Reading the interface between a nanobody and antitoxin HigA

The nanobody covers a largely helical surface of the antitoxin HigA from Rhodobacterales, where leucines, tyrosines, a methionine and a proline lie among acidic and polar side chains. The structures and outcomes below are a computer model's estimates, and none has been measured.

The target sequence is: MSLLEKPMHPGEVLKELYLDPLELGAIAFARRLGVPRTRIERLIKGTTGITPDTALRLARVFNTTPAYWVNLQTNYDMSVAAKEIDVSNIEPLIAA

The starting nanobody is: QVQLVESGGGMVQPGGSLRLSCAASGFTFFISKDSWVRRAPGKGPEWVSYIYSFTGNTIYADSVKGRFTISRDNAKNTLYLQMNSLKPEDTALYYCARLVVVNYLARDIWGQGTQVTVSS

Numbering is sequential along each chain, not by an antibody scheme. Initially, the binder's CDR1 loop meets target Glu16, Leu17 and Tyr18, CDR2 covers target Pro21 and Leu22, and CDR3 reaches from target Met8 across to Asn75. Each mutant is made from the incumbent, the best design so far, and replaces it only by ranking better. Substituted residues always belong to the binder, and the residues they touch to the target.

The first mutant combines Ile31→Trp and Asn57→Trp. Ile31 rests on Leu17 and Tyr18, while Asn57 hydrogen-bonds to the Pro21 backbone. The pair ranks worse. Trp31 keeps the same partners, but Trp57 merely grazes the target, so the lost hydrogen bond may contribute.

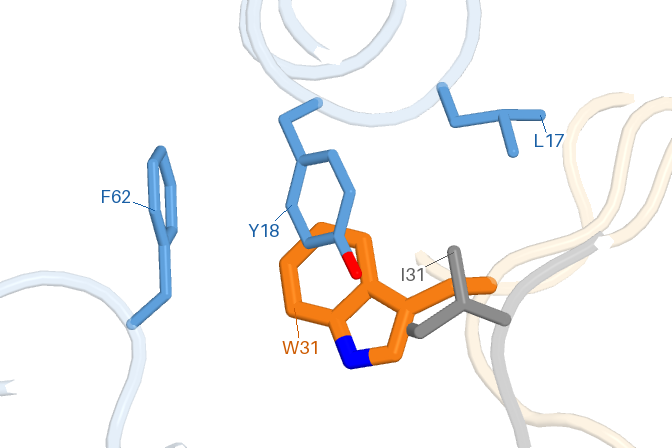
Ile31→Trp beside target Leu17, Tyr18 and Phe62, with the old side chain gray, the new one orange and target residues blue. Each close-up shows one of several predicted models, with close polar atoms joined by dashes; the text goes by what most predictions agree on, which may be fewer bonds.

Tyr52→Phe and Leu99→Met alter a ring lying on Pro21 and a leucine touching Met8, Glu16 and Leu17. They are predicted to be tolerated, without gain. Phe52 stays on Pro21 and Met99 loses Leu17, while new polar contacts farther along CDR3 perhaps compensate.

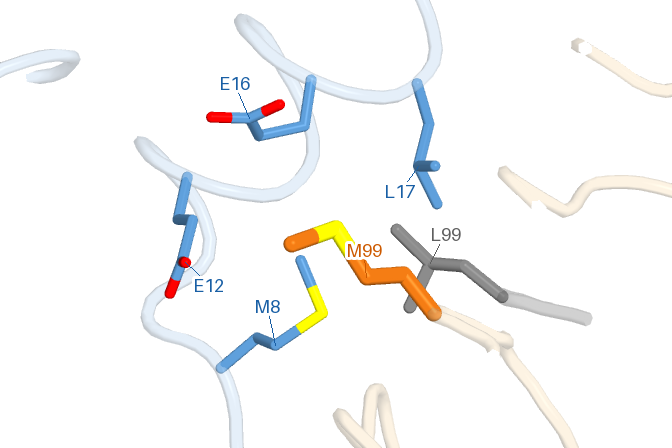
Leu99→Met near target Met8, Glu16 and Leu17.

Thr55→Val changes a contact with Pro21, and Val101→Ile one with Tyr68 and Leu72. This mutant is superior by the score and becomes the incumbent. Val55 remains on Pro21, and Ile101 reaches Val13, Leu17 and Leu72. The extra carbon may fill that hydrophobic space better, though the pairing leaves the credit uncertain.

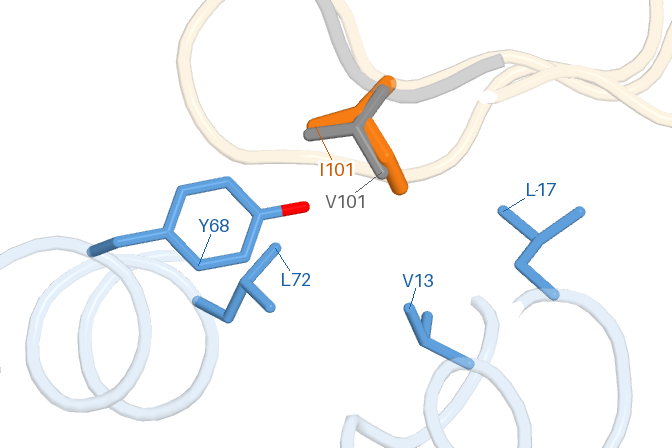
Val101→Ile among target Val13, Leu17, Tyr68 and Leu72.

Next come Lys33→Glu, at the salt bridge to Glu16, and Ile101→Tyr, against Val13, Leu17 and Leu72. The combination is predicted to be severely damaging. No reliable pose emerges, so charge repulsion and crowding by the ring are only plausible explanations.

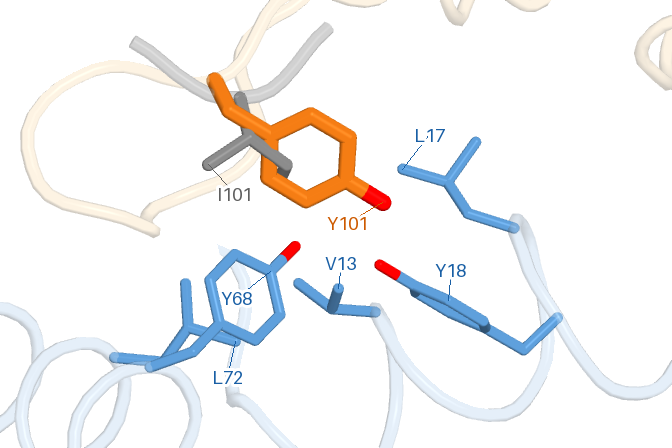
Ile101→Tyr laid onto the earlier design's pose, near target Val13, Leu17, Tyr68 and Leu72.

Phe54→Tyr modifies a ring on Pro21 and Leu22, while Tyr104→His replaces one on Tyr68, Asn71 and Leu72. The mutant is inferior by the score. Tyr54 loses Pro21 and His104 loses Leu72, suggesting that more polar rings cover these surfaces less well.

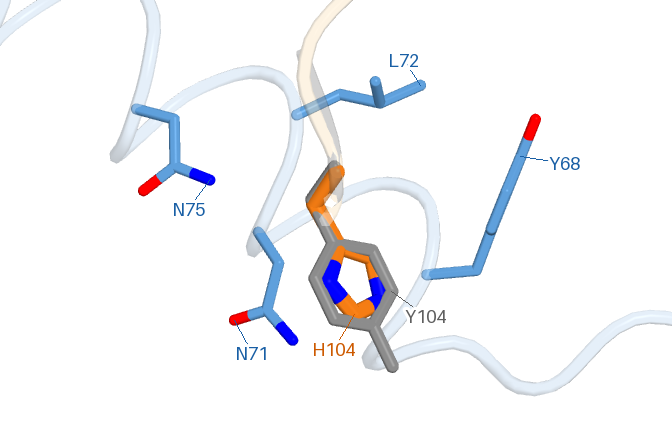
Tyr104→His beside target Tyr68, Asn71, Leu72 and Asn75.

Ile31→Gly removes the side chain on Leu17 and Tyr18, and Ala106→Leu enlarges the one on Met8. Together they rank far worse. The complex cannot be placed with confidence; lost packing, added bulk or both could be responsible.

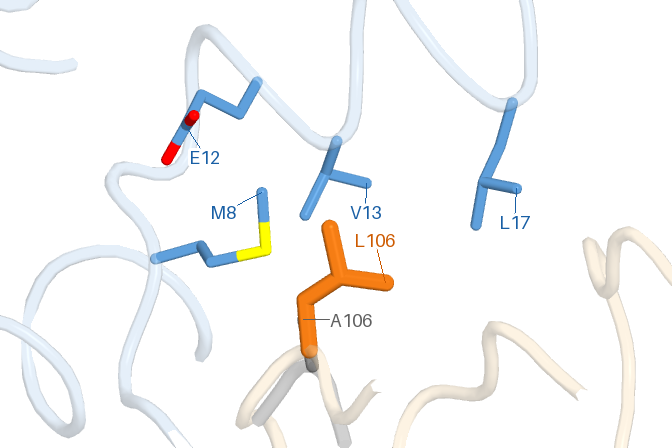
Ala106→Leu near target Met8, Glu12, Val13 and Leu17.

Ser32→Ala, at a glancing contact with Leu17, accompanies Val55→Thr on Pro21. The ranking hardly moves. Both new residues keep the old contacts, so a hydroxyl seems to matter little at either site.

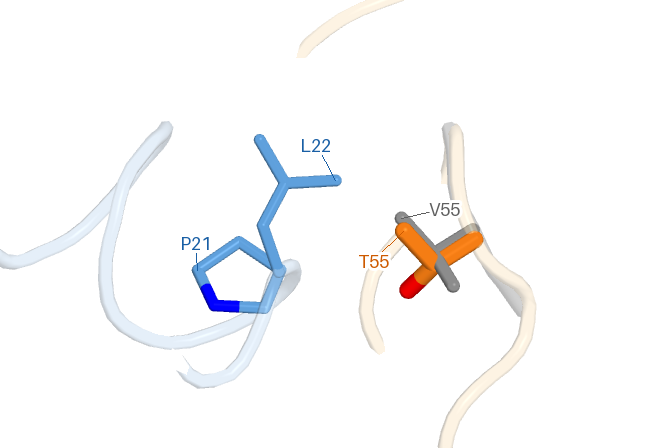
Val55→Thr beside target Pro21 and Leu22.

Phe54→Ile replaces the ring on Pro21 and Leu22, and Ile101→Phe the branched side chain against Val13, Leu17 and Leu72. The pair is expected to hurt greatly, and the binder's position is again uncertain. Both mutants with a ring at 101 behave this way, hinting at limited room, although each carries a second substitution.

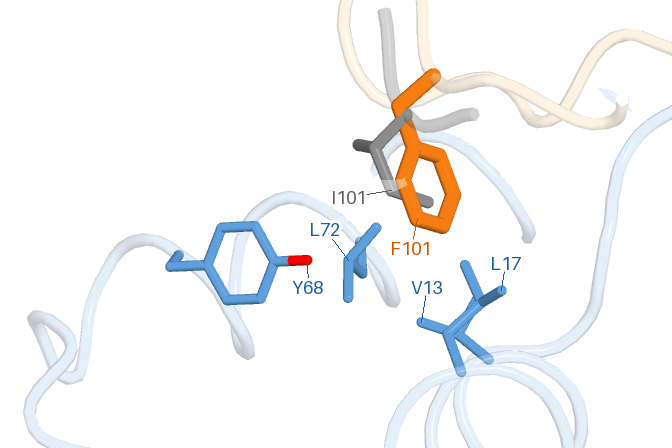
Ile101→Phe among target Val13, Leu17, Tyr68 and Leu72.

Asp108→Tyr replaces a CDR3 acid that touches target Leu4. It is predicted to be advantageous and is carried forward. Tyr108 pairs backbone to backbone with Glu5, lies against Glu5 and Met8, and hydrogen-bonds to Glu16. Removing a negative charge near two glutamates probably helps the binder settle along the target's N-terminal segment. Contacts shift elsewhere too: binder Phe54 leaves Pro21, and binder Ile101 leaves Val13.

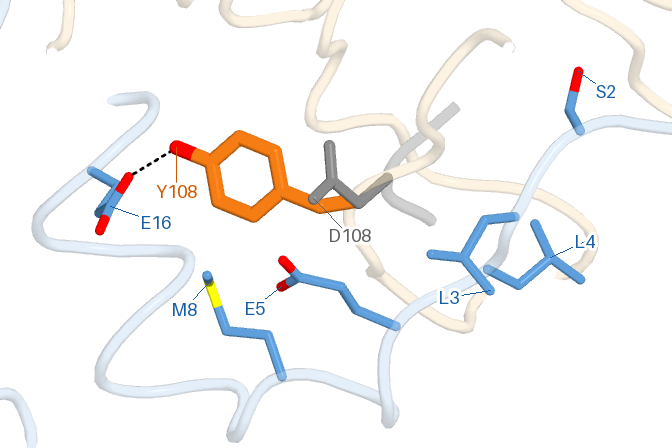
Asp108→Tyr near target Leu4, Glu5, Met8 and Glu16.

Val55→Thr now appears alone, swapping a methyl for a hydroxyl beside Pro21. The mutant ranks level with the incumbent. Thr55 still rests on the proline, presumably because the two side chains have nearly the same shape.

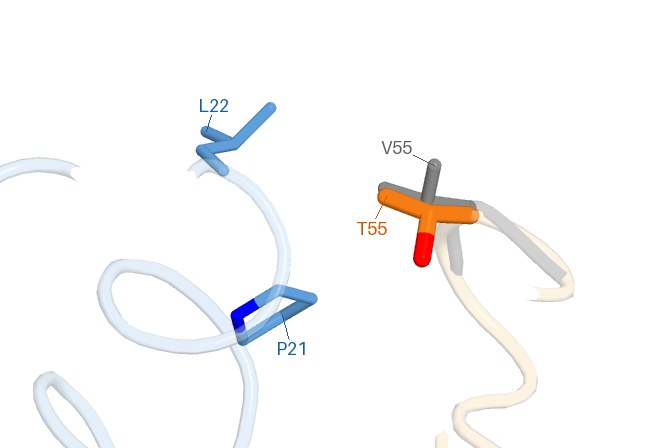
Val55→Thr next to target Pro21 and Leu22.

Ala106→Met lengthens a residue whose backbone now hydrogen-bonds to that of Met8. The result is far inferior by the score. Met106 touches Met8, Glu12, Val13 and Leu17, but its backbone bond is gone, as is the one from binder Asn103 to target Asn75. The longer side chain may gain its packing by displacing the loop.

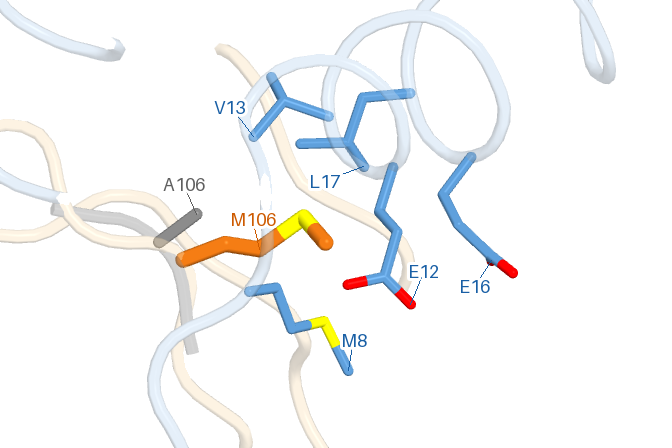
Ala106→Met among target Met8, Glu12, Val13 and Leu17.

Tyr104→Phe takes the hydroxyl off the ring on Tyr68, Asn71 and Leu72, while Leu105→Ile moves a branch point beside Pro7 and Asn75. This pair is predicted to be damaging. Phe104 loses Leu72 but gains a backbone hydrogen bond to Asn75, Ile105 keeps its partners, and CDR2 loses some packing. These mixed changes offer no clear explanation.

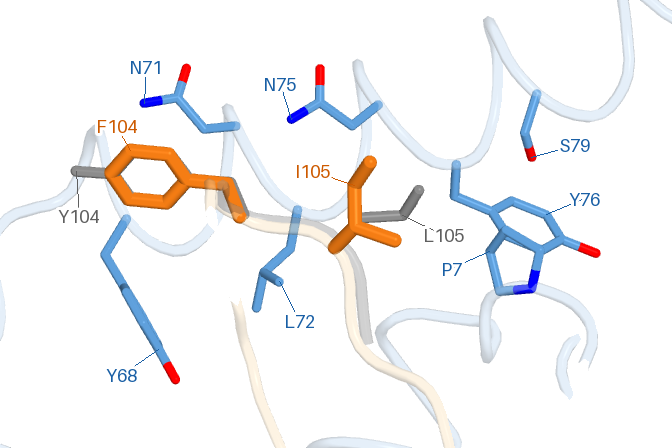
Tyr104→Phe and Leu105→Ile near target Pro7, Tyr68, Asn71, Leu72 and Asn75.

Phe54→Leu replaces a ring now lying on Tyr18 and Leu22, and Tyr108→Lys one that meets Glu5, Met8 and Glu16. Together they are expected to help, and both enter the incumbent. Leu54 covers Pro21 as well as Tyr18 and Leu22. Lys108 gives up Met8 and Glu16 but keeps the packing and backbone bond with Glu5. A better fit at 54, a positive charge near the glutamates, or both may account for the gain.

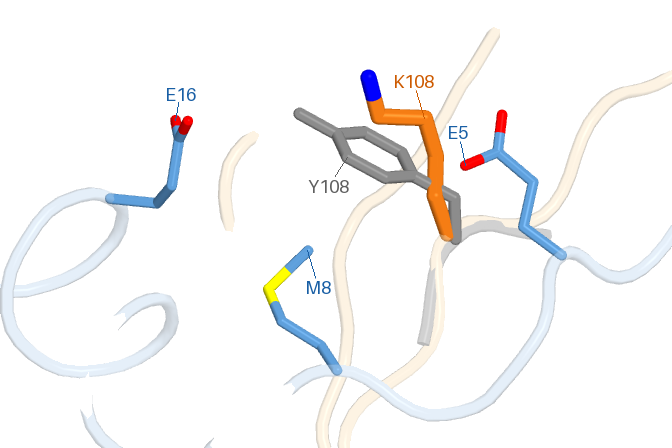
Tyr108→Lys near target Glu5, Met8 and Glu16.

Tyr104→Ile, against Tyr68 and Asn71, comes with Ala106→Trp, at the backbone bond to Met8. This mutant ranks much worse. Ile104 loses Tyr68, whereas Trp106 keeps the backbone bond, touches Met8, Val13, Leu17 and Leu72, and hydrogen-bonds to Tyr68. Meanwhile binder Ile101 loses Leu17 and Leu72, which suggests that the indole competes with it for the same space.

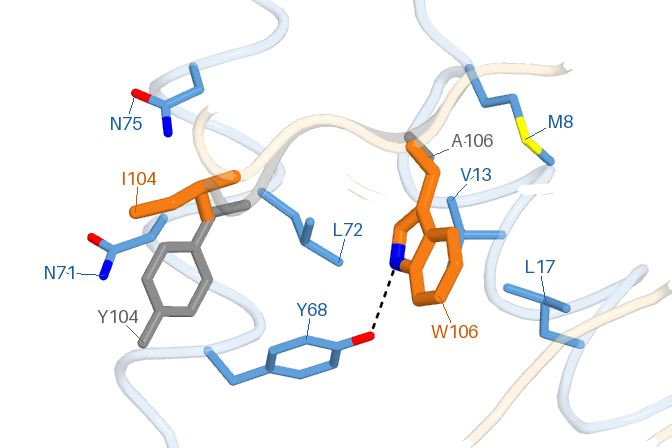
Ala106→Trp and Tyr104→Ile among target Met8, Leu17, Tyr68, Asn71 and Leu72.

Phe30→Asn changes a CDR1 residue with no lasting target contact, alongside Val55→Thr on Pro21. The predicted effect is neutral. Asn30 likewise finds no steady partner and Thr55 stays on Pro21, so the interface seems undisturbed.

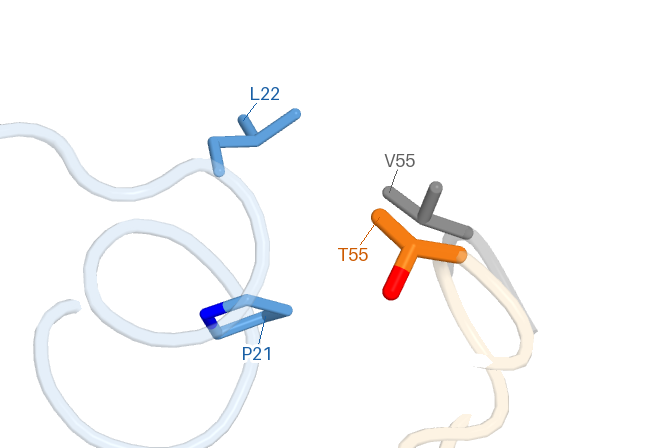
Val55→Thr near target Pro21 and Leu22.

Tyr52→His alters the ring on Asp20 and Pro21, and Asn57→Asp the amide that lies on Pro21 and bonds to its backbone. The substitutions are expected to hurt. His52 keeps Pro21 and trades Asp20 for a hydrogen bond to the Glu16 backbone, while Asp57 only brushes Pro21. A charged aspartate cannot donate a hydrogen bond to the proline's carbonyl, which is probably part of the cost.

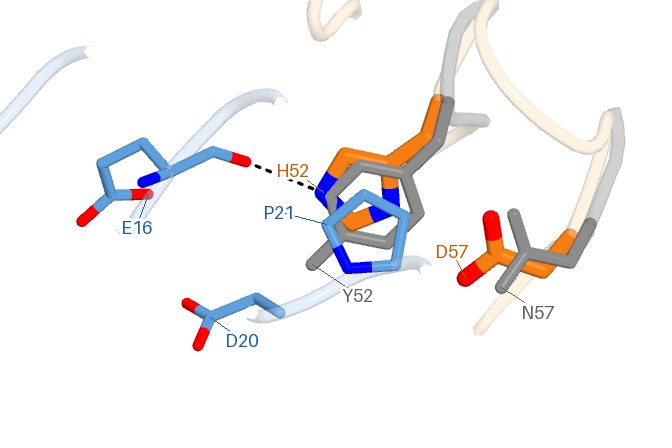
Tyr52→His and Asn57→Asp beside target Glu16, Asp20 and Pro21.

Val55→Thr, at the Pro21 contact, is then made alone in the incumbent carrying Leu54. It is predicted to be tolerated, with no advantage. Thr55 holds the same contact, so the new neighbor apparently creates no preference between the two.

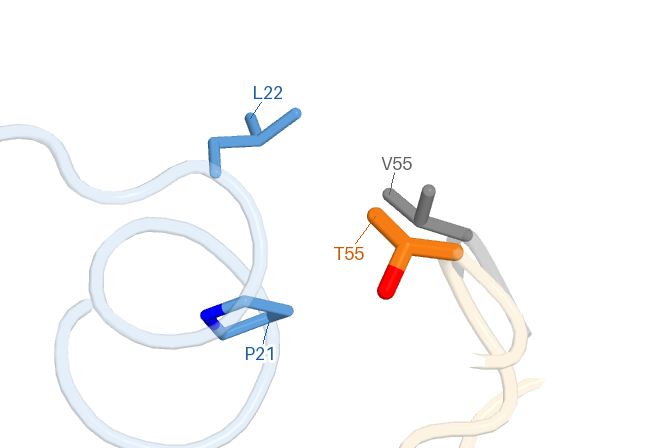
Val55→Thr with target Pro21 and Leu22.

Phe30→Val, where there is no persistent contact, is paired with Leu99→Pro, against Met8, Glu16 and Leu17. By the score, the mutant is greatly inferior. Val30 gains no partner, and Pro99 loses Glu16. The binder also loses the Lys33 salt bridge, the Asn57 hydrogen bond and the contact of Ile101 with Leu17. Proline's constrained backbone may reshape CDR3 and shift the whole binder, though its effect is not isolated.

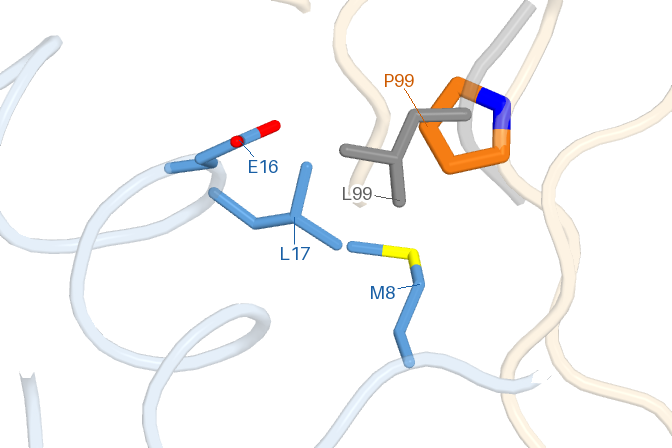
Leu99→Pro near target Met8, Glu16 and Leu17.

The best design overall carries Phe54→Leu, Thr55→Val, Val101→Ile and Asp108→Lys. It ranks far better than the start, and its interface is predicted with confidence.

Its sequence is: QVQLVESGGGMVQPGGSLRLSCAASGFTFFISKDSWVRRAPGKGPEWVSYIYSLVGNTIYADSVKGRFTISRDNAKNTLYLQMNSLKPEDTALYYCARLVIVNYLARKIWGQGTQVTVSS

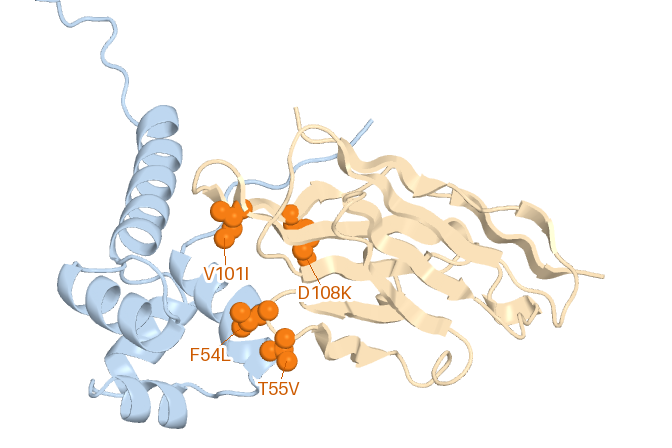
The whole final complex, with the target pale blue, the binder pale orange and the side chains that differ from the start as orange spheres.

Against this target, the predictions favor medium-sized aliphatic side chains at binder positions 31, 99 and 101 around target Leu17, and leucine at 54 over target Tyr18, Pro21 and Leu22. Position 55 accepts valine or threonine, which points to Ile101 as the likelier source of the gain it shared with Val55. Around this hydrophobic center, the favored designs keep Lys33 for target Glu16, Tyr52 and Asn57 for target Pro21, and Tyr104 for target Tyr68 and Asn71. Along the target's N-terminal segment they pair backbone to backbone, with a small alanine at 106 and lysine or tyrosine at 108.

The predictions argue most directly against bulk at binder position 106 and aspartate at 108. Paired substitutions also caution against rings at 101, acids at 33 and 57, glycine at 31 and proline at 99. A side chain that touches more of the target is not necessarily favored, particularly when its neighbors lose their own contacts.